# Fitting a nanobody to a bleomycin resistance protein

How do you grip a surface where acidic side chains sit beside oily ones? Covering a hydrophobic patch can pay well, but burying a neighboring charge without a partner is costly. The strands and loops at this site on a Micromonosporaceae bleomycin resistance protein posed that problem. Nothing here was measured: every structure and outcome is a prediction.

Target sequence: MSERSFSPVIPFLRYQDPTAAVDWLVNAFGLERFDVTEVDGEVVHAELSWGNATIQLGGGGPNDSLGMVSPRELPATSGGVYICVGDAADVDKHYQRSVQAGAKLVYELHDTSYGSRDYGVYDLEGHVWSFGSYLPREASA

Starting nanobody: EVQLVESGGGLVQAGESLRLSCAASGSISGAIVAGWYRQPPGKQREGVAAIAHFNDKFYAESVKGRFAISKANAKNTVYLQMNSLRPEDTAVYYCKVTRNGQKYWGQGTQVTVSS

The two are predicted to dock like this:
């Protein structure tokens, strides 16, 4: 009857400590546990959701089939995740939540020149996340 | 809907090998994570091995070097090769597959390792 349709675009991230990362991302960003796989009580693969979108994460390192590692092992990263969290008031609430959880700012909460409210942070291991009120829309047919 | 059926369990002596199979009786195209779990007598179910997106493989420390997980996508089957079995490996072994946010579990197969 009512099945959720999920976004076909799924970011995947690597962490040195994916168990801590799941807890932190849920607490700091309000992501929800969608599926979590553990071996020896440690997370080896997880999917966290926001609305109809999911983000995959797991541990990186020498055996990672894609050669990916945590930003803790890198001088810089070239990727990031943006999430539209709702209207401007929702962005302000999300900002307070992230800062109270200890997220380090990449750039401060502000109004963009294109009419969005937006802020950016590092997560616990240095991945870059942006949250805002911007959402692309297609014209109706 | 997907149903998973484990097979290949049984009674063996310590040091012997078994190969578990988990066959899907429905479509599992696009399955992302597959794994083997076990429930020792009187204990909670625990993860043993997983094969994740992009074929990355993970193992519980107690089985590293002895067990190997694999899958044959064309056959909709997940395998667990168990070598150098020990009495503490005695458990009911369960297969799990996650696809599109849905979790599918098998009914389990008993593995008993006598000393």
């Amino acid at each position: 009857m009512s099945e959720r349709s999920f976004s076909p675009v799924i970011p995947f991230l690597r962490y040195q400590d994916p168990t801590a990362a799941v807890d932190w991302l849920v607490n700091a960003f309000g992501l929800e546990r969608f599926d979590v796989t553990e071996v020896d009580g440690e997370v080896v693969h997880a999917e966290l959701s926001w609305g109809n979108a999911t983000i995959q994460l797991g541990g990186g390192g020498p055996n990672d089939s894609l050669g990916m590692v945590s930003p803790r092992e890198l001088p810089a990263t070239s990727g990031g995740v943006y999430i539209c969290v709702g209207d401007a008031a929702d962005v302000d609430k999300h900002y307070q939540r992230s800062v109270q959880a200890g997220a380090k700012l990449v750039y401060e909460l502000h109004d963009t020149s294109y009419g969005s409210r937006d802020y950016g942070v590092y997560d616990l291991e240095g991945h870059v996340w942006s949250f805002g009120s911007y959402l692309p829309r297609e014209a109706s047919a | 809907e997907v149903q998973l059926v484990e097979s290949g369990g049984g009674l063996v002596q310590a040091g012997e090998s078994l190969r578990l199979s988990c066959a899907a009786s429905g479509s599992i195209s696009g399955a992302i994570v597959a794994g083997w779990y076990r429930q020792p007598p009187g204990k909670q179910r625990e993860g043993v091995a997983a094969i994740a997106h992009f074929n990355d493989k993970f193992y519980a420390e107690s089985v590293k070097g002895r067990f190997a997980i694999s899958k044959a996508n064309a056959k909709n089957t997940v395998y667990l090769q168990m070598n150098s079995l020990r009495p503490e490996d005695t458990a009911v072994y369960y297969c799990k597959v996650t696809r599109n946010g849905q979790k599918y579990w098998g009914q389990g197969t008993q593995v008993t390792v006598s000393s």

Numbering is sequential along each chain, with no antibody scheme. Each candidate was made from the running best and compared with it.

## 1. G101R and Q102R

In the binder's CDR3, Gly101 grazed target Phe34, and Gln102 had no stable contact. Replacing both with arginine was predicted to strengthen binding, making this the running best.

Arg101 packed against target Phe6, Phe34 and Asn52, and hydrogen-bonded to target Thr54 and the backbone of Gly51, Asn52 and Ala53. Arg102 only brushed Phe34. Arginine can lie against rings while donating hydrogen bonds, so Arg101 looked the likelier contributor, although it was not tested alone.

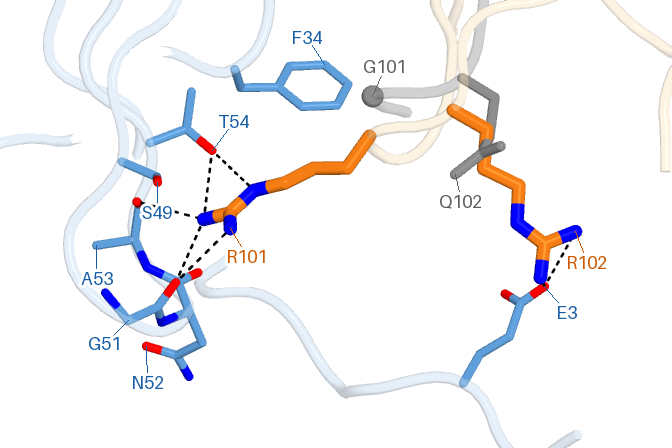
G101R and Q102R near target Phe34 and Gly51 to Thr54, with old side chains gray, new ones orange and target residues blue. Throughout, dashed lines are the polar contacts of just the one model drawn; the text goes by what most predictions agree on, which may be fewer bonds.

## 2. A52L, R99Q and K103R

Binder Ala52, in CDR2, rested on target His45. In CDR3, Arg99 had no steady partner and Lys103 lay against target Asp35. Together, the mutations were predicted to strengthen binding, and all were kept.

Leu52 stayed on His45, Gln99 remained unengaged, and Arg103 packed on both Phe34 and Asp35. Broader packing may have outweighed losses elsewhere, including the salt bridge from binder Asp56 to target Arg14.

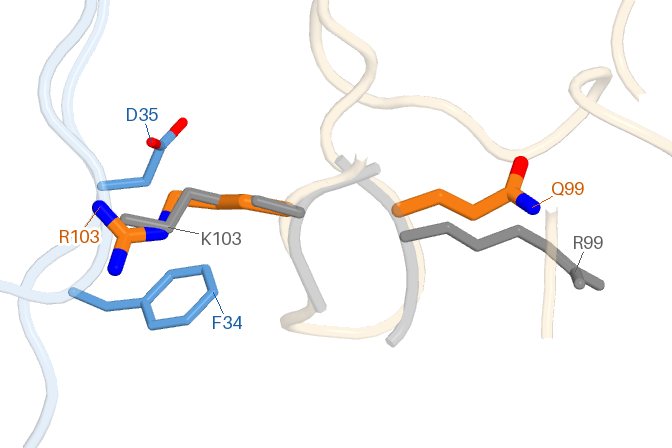
K103R and R99Q, shown with target Phe34 and Asp35.

## 3. L52Y

Binder Leu52, which packed on target His45, became tyrosine. This was predicted to weaken binding sharply, and leucine stayed.

Tyr52 still met His45, but binder Val33 lost its contact with target Thr37. The larger, rigid ring may have pushed the surfaces out of alignment.

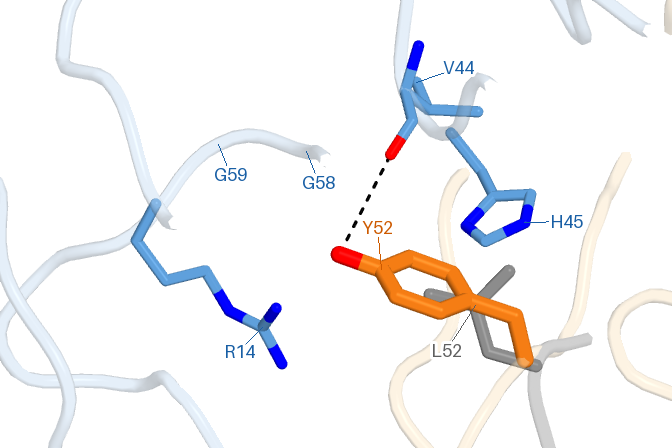
L52Y among target Arg14, Val44 and His45.

## 4. F58L and R101G

Binder Phe58, in CDR2, sat on target Val44, while Arg101 lay against target Phe6 and Phe34. The pair of mutations was predicted to weaken binding greatly and was discarded.

Leu58 still reached Val44, but Gly101 scarcely met Phe34. Removing the arginine's packing was a plausible cause, though the smaller side chain at 58 could also have mattered.

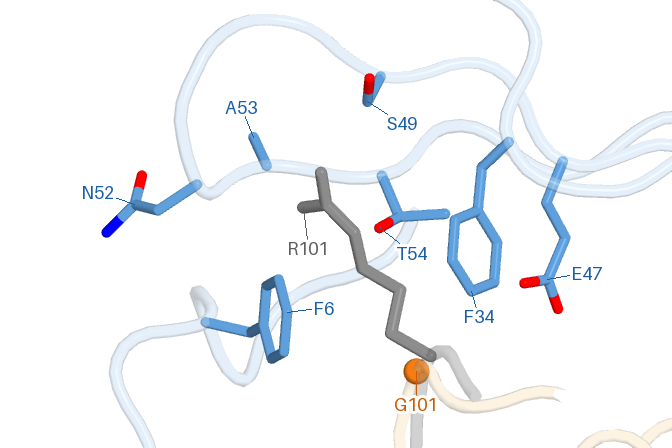
R101G near target Phe6, Phe34 and Thr54.

## 5. L52I and N100T

Binder Leu52 contacted target His45, and Asn100 in CDR3 skimmed target Phe6. Predicted binding was essentially unchanged, so the running best stood.

Ile52 touched target Val44 as well as His45, and Thr100 packed on target Ile10. New polar contacts appeared elsewhere, while binder Thr98 stopped packing on target Asp35. The gains and losses may have canceled.

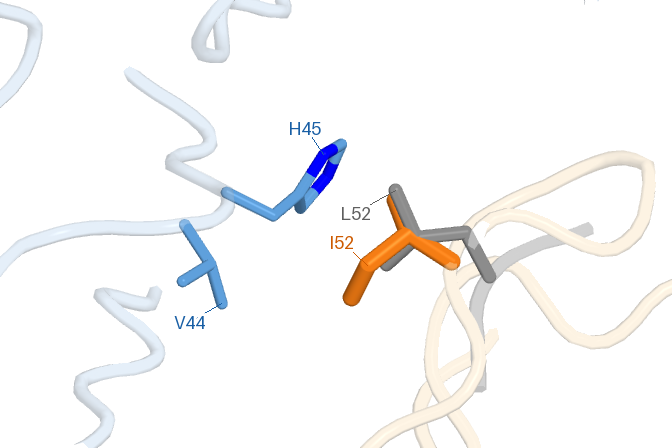
L52I beside target Val44 and His45.

## 6. T98K

Binder Thr98, in CDR3, packed against target Asp35 and hydrogen-bonded to it. Lysine here was predicted to weaken binding and was not kept.

Lys98 formed salt bridges with target Asp35 and Glu47, but threonine's hydrogen bond was gone and binder Arg103 no longer packed on target Phe34. Salt bridges do not always repay the cost of stripping water from charges, and a longer side chain may also have disturbed the fit.

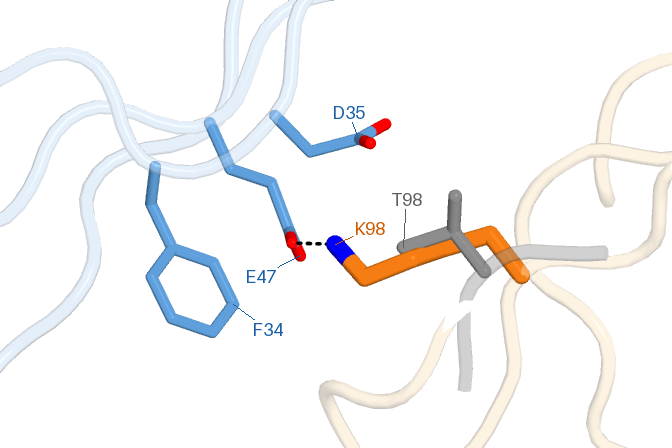
T98K with target Phe34, Asp35 and Glu47.

## 7. F54G, F58Y and R101G

Binder Phe54, in CDR2, leaned on target Leu66, Phe58 on Val44, and Arg101 on Phe6 and Phe34. The combination was predicted to weaken binding, leaving the running best in place.

Tyr58 held on to Val44, but Gly54 and Gly101 only brushed target Ser65 and Phe34, respectively. Losing two packing side chains probably hurt, and glycines can also make loops floppier.

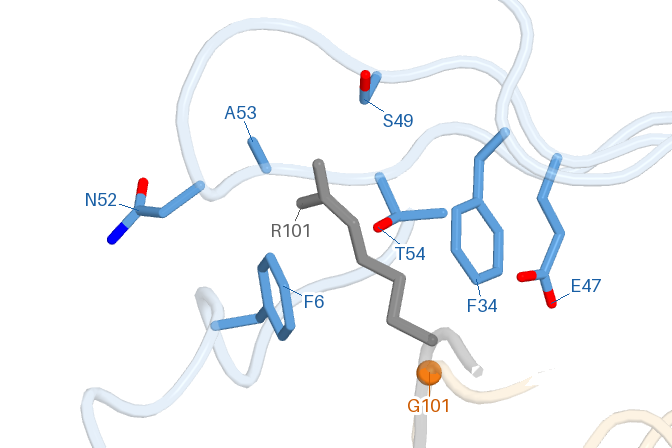
R101G with target Phe6, Phe34 and Asn52.

## 8. L52F and Y59F

In CDR2, Leu52 packed on target His45, and Tyr59 lightly touched target Val39 and Asp40. Putting phenylalanine at both positions was predicted to weaken binding, so neither was retained.

Phe52 spread across target Thr37, Val44 and His45, while Phe59 grazed Val39. Binder Ile32 lost His45, however, and Val33 lost Thr37, as with L52Y. A ring at 52 may have displaced its neighbors, though Y59F could share the blame.

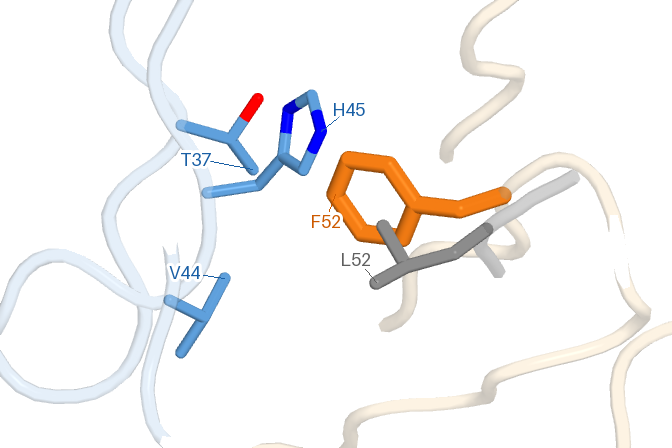
L52F against target Thr37, Val44 and His45.

## 9. F54T

Binder Phe54 rested on target Leu66. The change to threonine was predicted to strengthen binding, and it joined the running best.

Thr54 packed on the same leucine, so the contacts did not explain the gain. Perhaps a small, partly polar side chain was enough to meet this loop while exposing less oily surface to water.

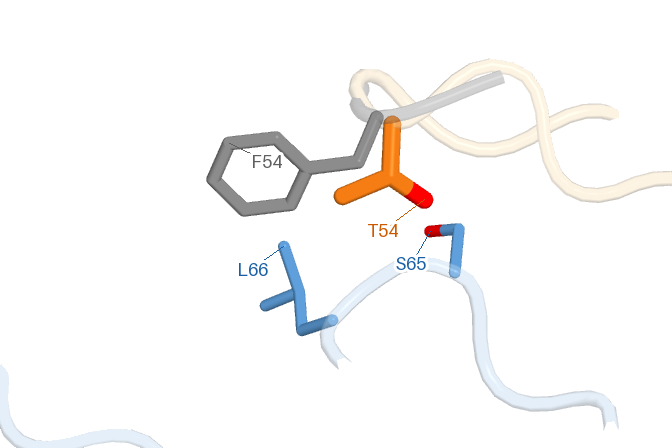
F54T near target Ser65 and Leu66.

## 10. F58S and R101Y

Binder Phe58 covered target Val44, and Arg101 spanned target Phe6 and Phe34. These substitutions were predicted to weaken binding and were dropped.

Ser58 remained against Val44, while Tyr101 packed only on Phe6. Tyrosine may have lacked arginine's flexible reach, and serine offered little hydrophobic surface. Either could have accounted for the result.

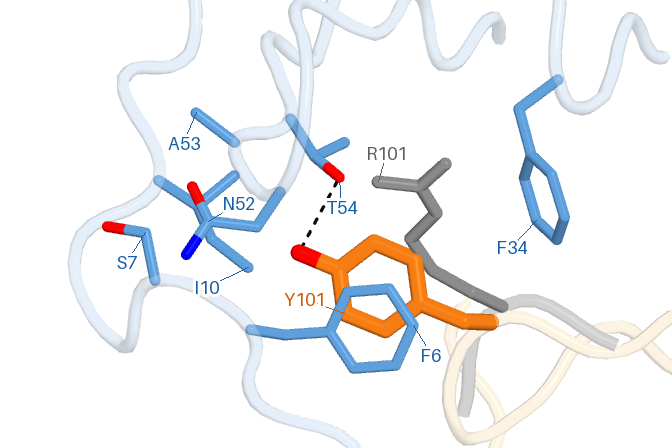
R101Y among target Phe6, Ile10 and Phe34.

## 11. I32S

Binder Ile32, in CDR1, packed against target His45. Serine in its place was predicted to strengthen binding, giving a new running best.

Ser32 traded that packing for a hydrogen bond to target Glu47, and binder Arg101 gained one to the backbone of target Ala53. A hydroxyl probably suited the nearby carboxylate better than a hydrocarbon did.

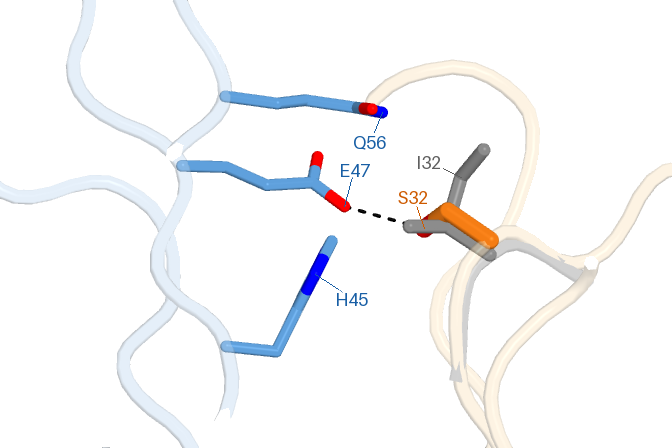
I32S with target His45, Glu47 and Gln56.

## 12. F58V, T98V and R101G

Binder Phe58 met target Val44, and Thr98 hydrogen-bonded to target Asp35. Arg101 packed on target Phe6 and Phe34 and bonded to Gly51, Ala53 and Thr54. The three mutations were predicted to weaken binding, and none was carried forward.

Val58 touched target Val39 and Val44. Val98 kept threonine's shape but lacked its hydroxyl, and Gly101 made only glancing contacts. The missing hydrogen bonds offered a likely explanation, without singling out one mutation.

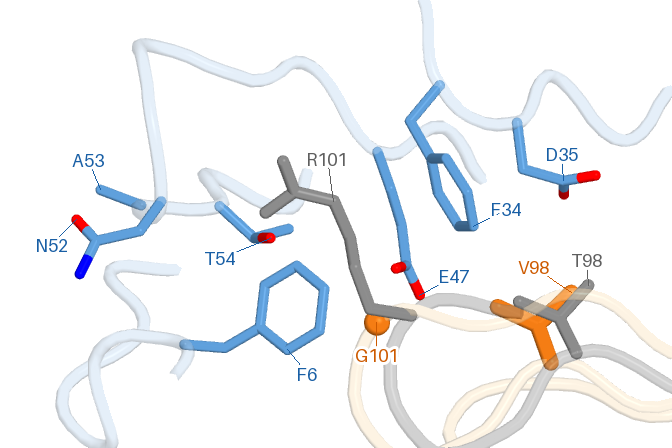
R101G and T98V near target Phe6, Phe34 and Asp35.

## 13. T98Y

Binder Thr98, with its packing and hydrogen bond to target Asp35, became tyrosine. The swap was predicted to weaken binding, so threonine remained.

Tyr98 packed on target Phe34, Asp35 and Glu47 and hydrogen-bonded to Glu47. As with lysine, though, threonine's bond to Asp35 disappeared and binder Arg103 came off Phe34. This spot seemed to favor a compact hydroxyl over wider reach.

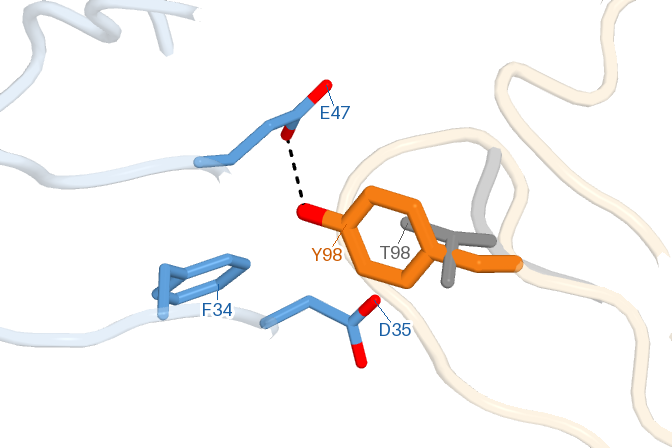
T98Y beside target Phe34, Asp35 and Glu47.

## 14. V33I, L52K and H53T

Binder Val33, in CDR1, contacted target Thr37 and His45. Leu52 also met His45, and His53 skimmed target Gln56. The changes left predicted binding about level and were not adopted.

Ile33 kept both contacts, Thr53 had no lasting partner, and Lys52 left His45 and sat near target Arg14, a like charge. A new hydrogen bond from binder Thr54 to target Ser65 may have offset that repulsion.

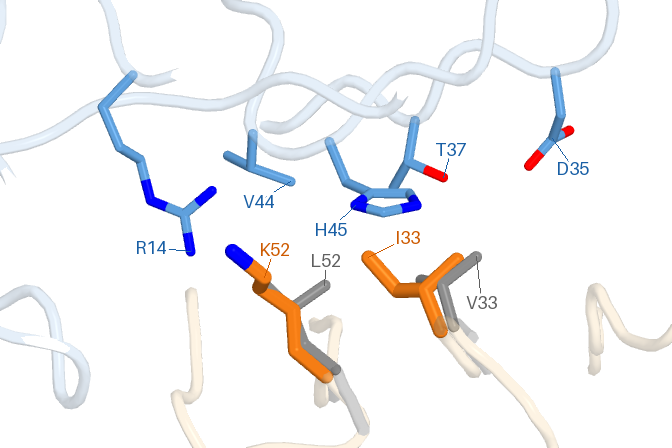
V33I and L52K with target Arg14, Thr37 and His45.

## 15. D56Y

Binder Asp56, in CDR2, packed on target Ser65 and hydrogen-bonded to its side chain and backbone, despite the nearby negative charge of target Asp64. Tyrosine was predicted to weaken binding, and aspartate stayed.

Tyr56 only grazed target Asn63, and binder Val33 lost target Thr37. The bonds to Ser65 were apparently worth more than relief from the repulsion.

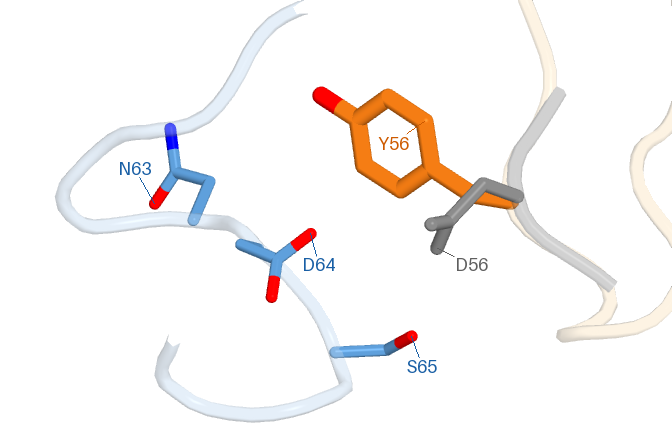
D56Y by target Asn63, Asp64 and Ser65.

## 16. F58R and R101T

Binder Phe58 lay on target Val44, while Arg101 held its packing on target Phe6 and Phe34 and its hydrogen bonds. This candidate was predicted to weaken binding severely and was set aside.

Arg58 still touched Val44, placing a charged side chain against an oily one. Thr101 packed only on target Thr54, presumably too short to replace arginine. Both changes could have contributed.

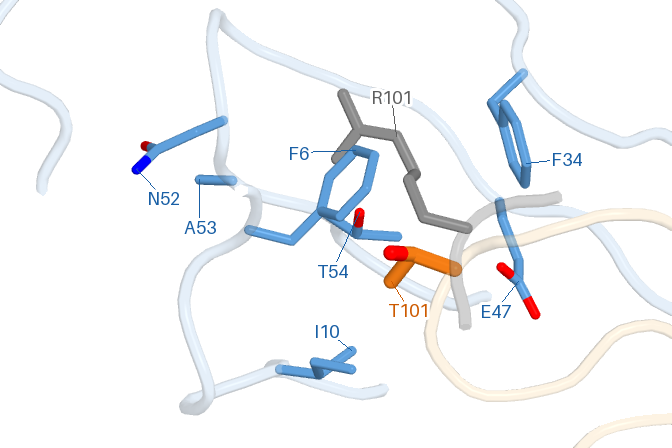
R101T near target Phe6, Phe34 and Thr54.

## What this target wants

Candidate 11 was the overall best, carrying I32S, A52L, F54T, R99Q, G101R, Q102R and K103R. Its interface was modelled with confidence, and it was predicted to bind far more strongly than the starting nanobody.

Final nanobody: EVQLVESGGGLVQAGESLRLSCAASGSISGASVAGWYRQPPGKQREGVAAILHTNDKFYAESVKGRFAISKANAKNTVYLQMNSLRPEDTAVYYCKVTQNRRRYWGQGTQVTVSS

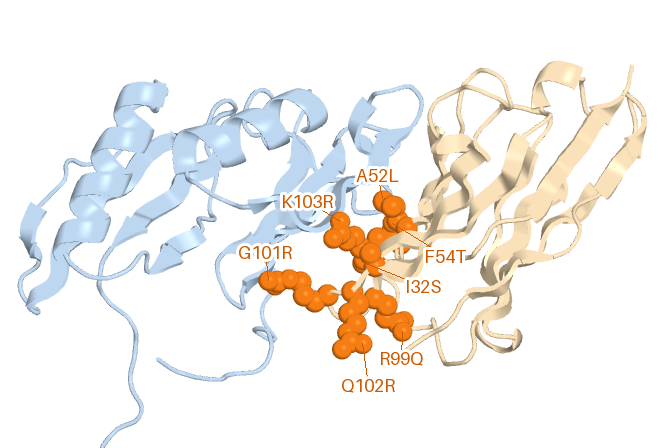
The final complex, with the target pale blue, the binder pale orange and side chains that differ from the start as orange spheres.

In CDR3, the predictions favored arginine at 101, lying against target Phe6 and Phe34 and donating hydrogen bonds around Gly51 to Thr54. Binder Lys96, Thr98 and Arg103 surrounded target Asp35, with compact threonine preferred at 98.

In CDR1 and CDR2, they favored small polar side chains: Ser32 for target Glu47, Thr54 for target Leu66 and Asp56 for target Ser65. Hydrophobic packing came from binder Val33 and Leu52 on target His45 and from Phe58 on target Val44, while framework Glu61 added a backbone hydrogen bond with target Asp40.

The predictions argued against aromatic rings at binder position 52, lysine or tyrosine at 98, and tyrosine at 56. Replacing Phe58 and Arg101 together always weakened predicted binding, but their separate roles remained unresolved. Extra contacts were no guarantee of a gain, especially when a larger side chain cost its neighbors theirs.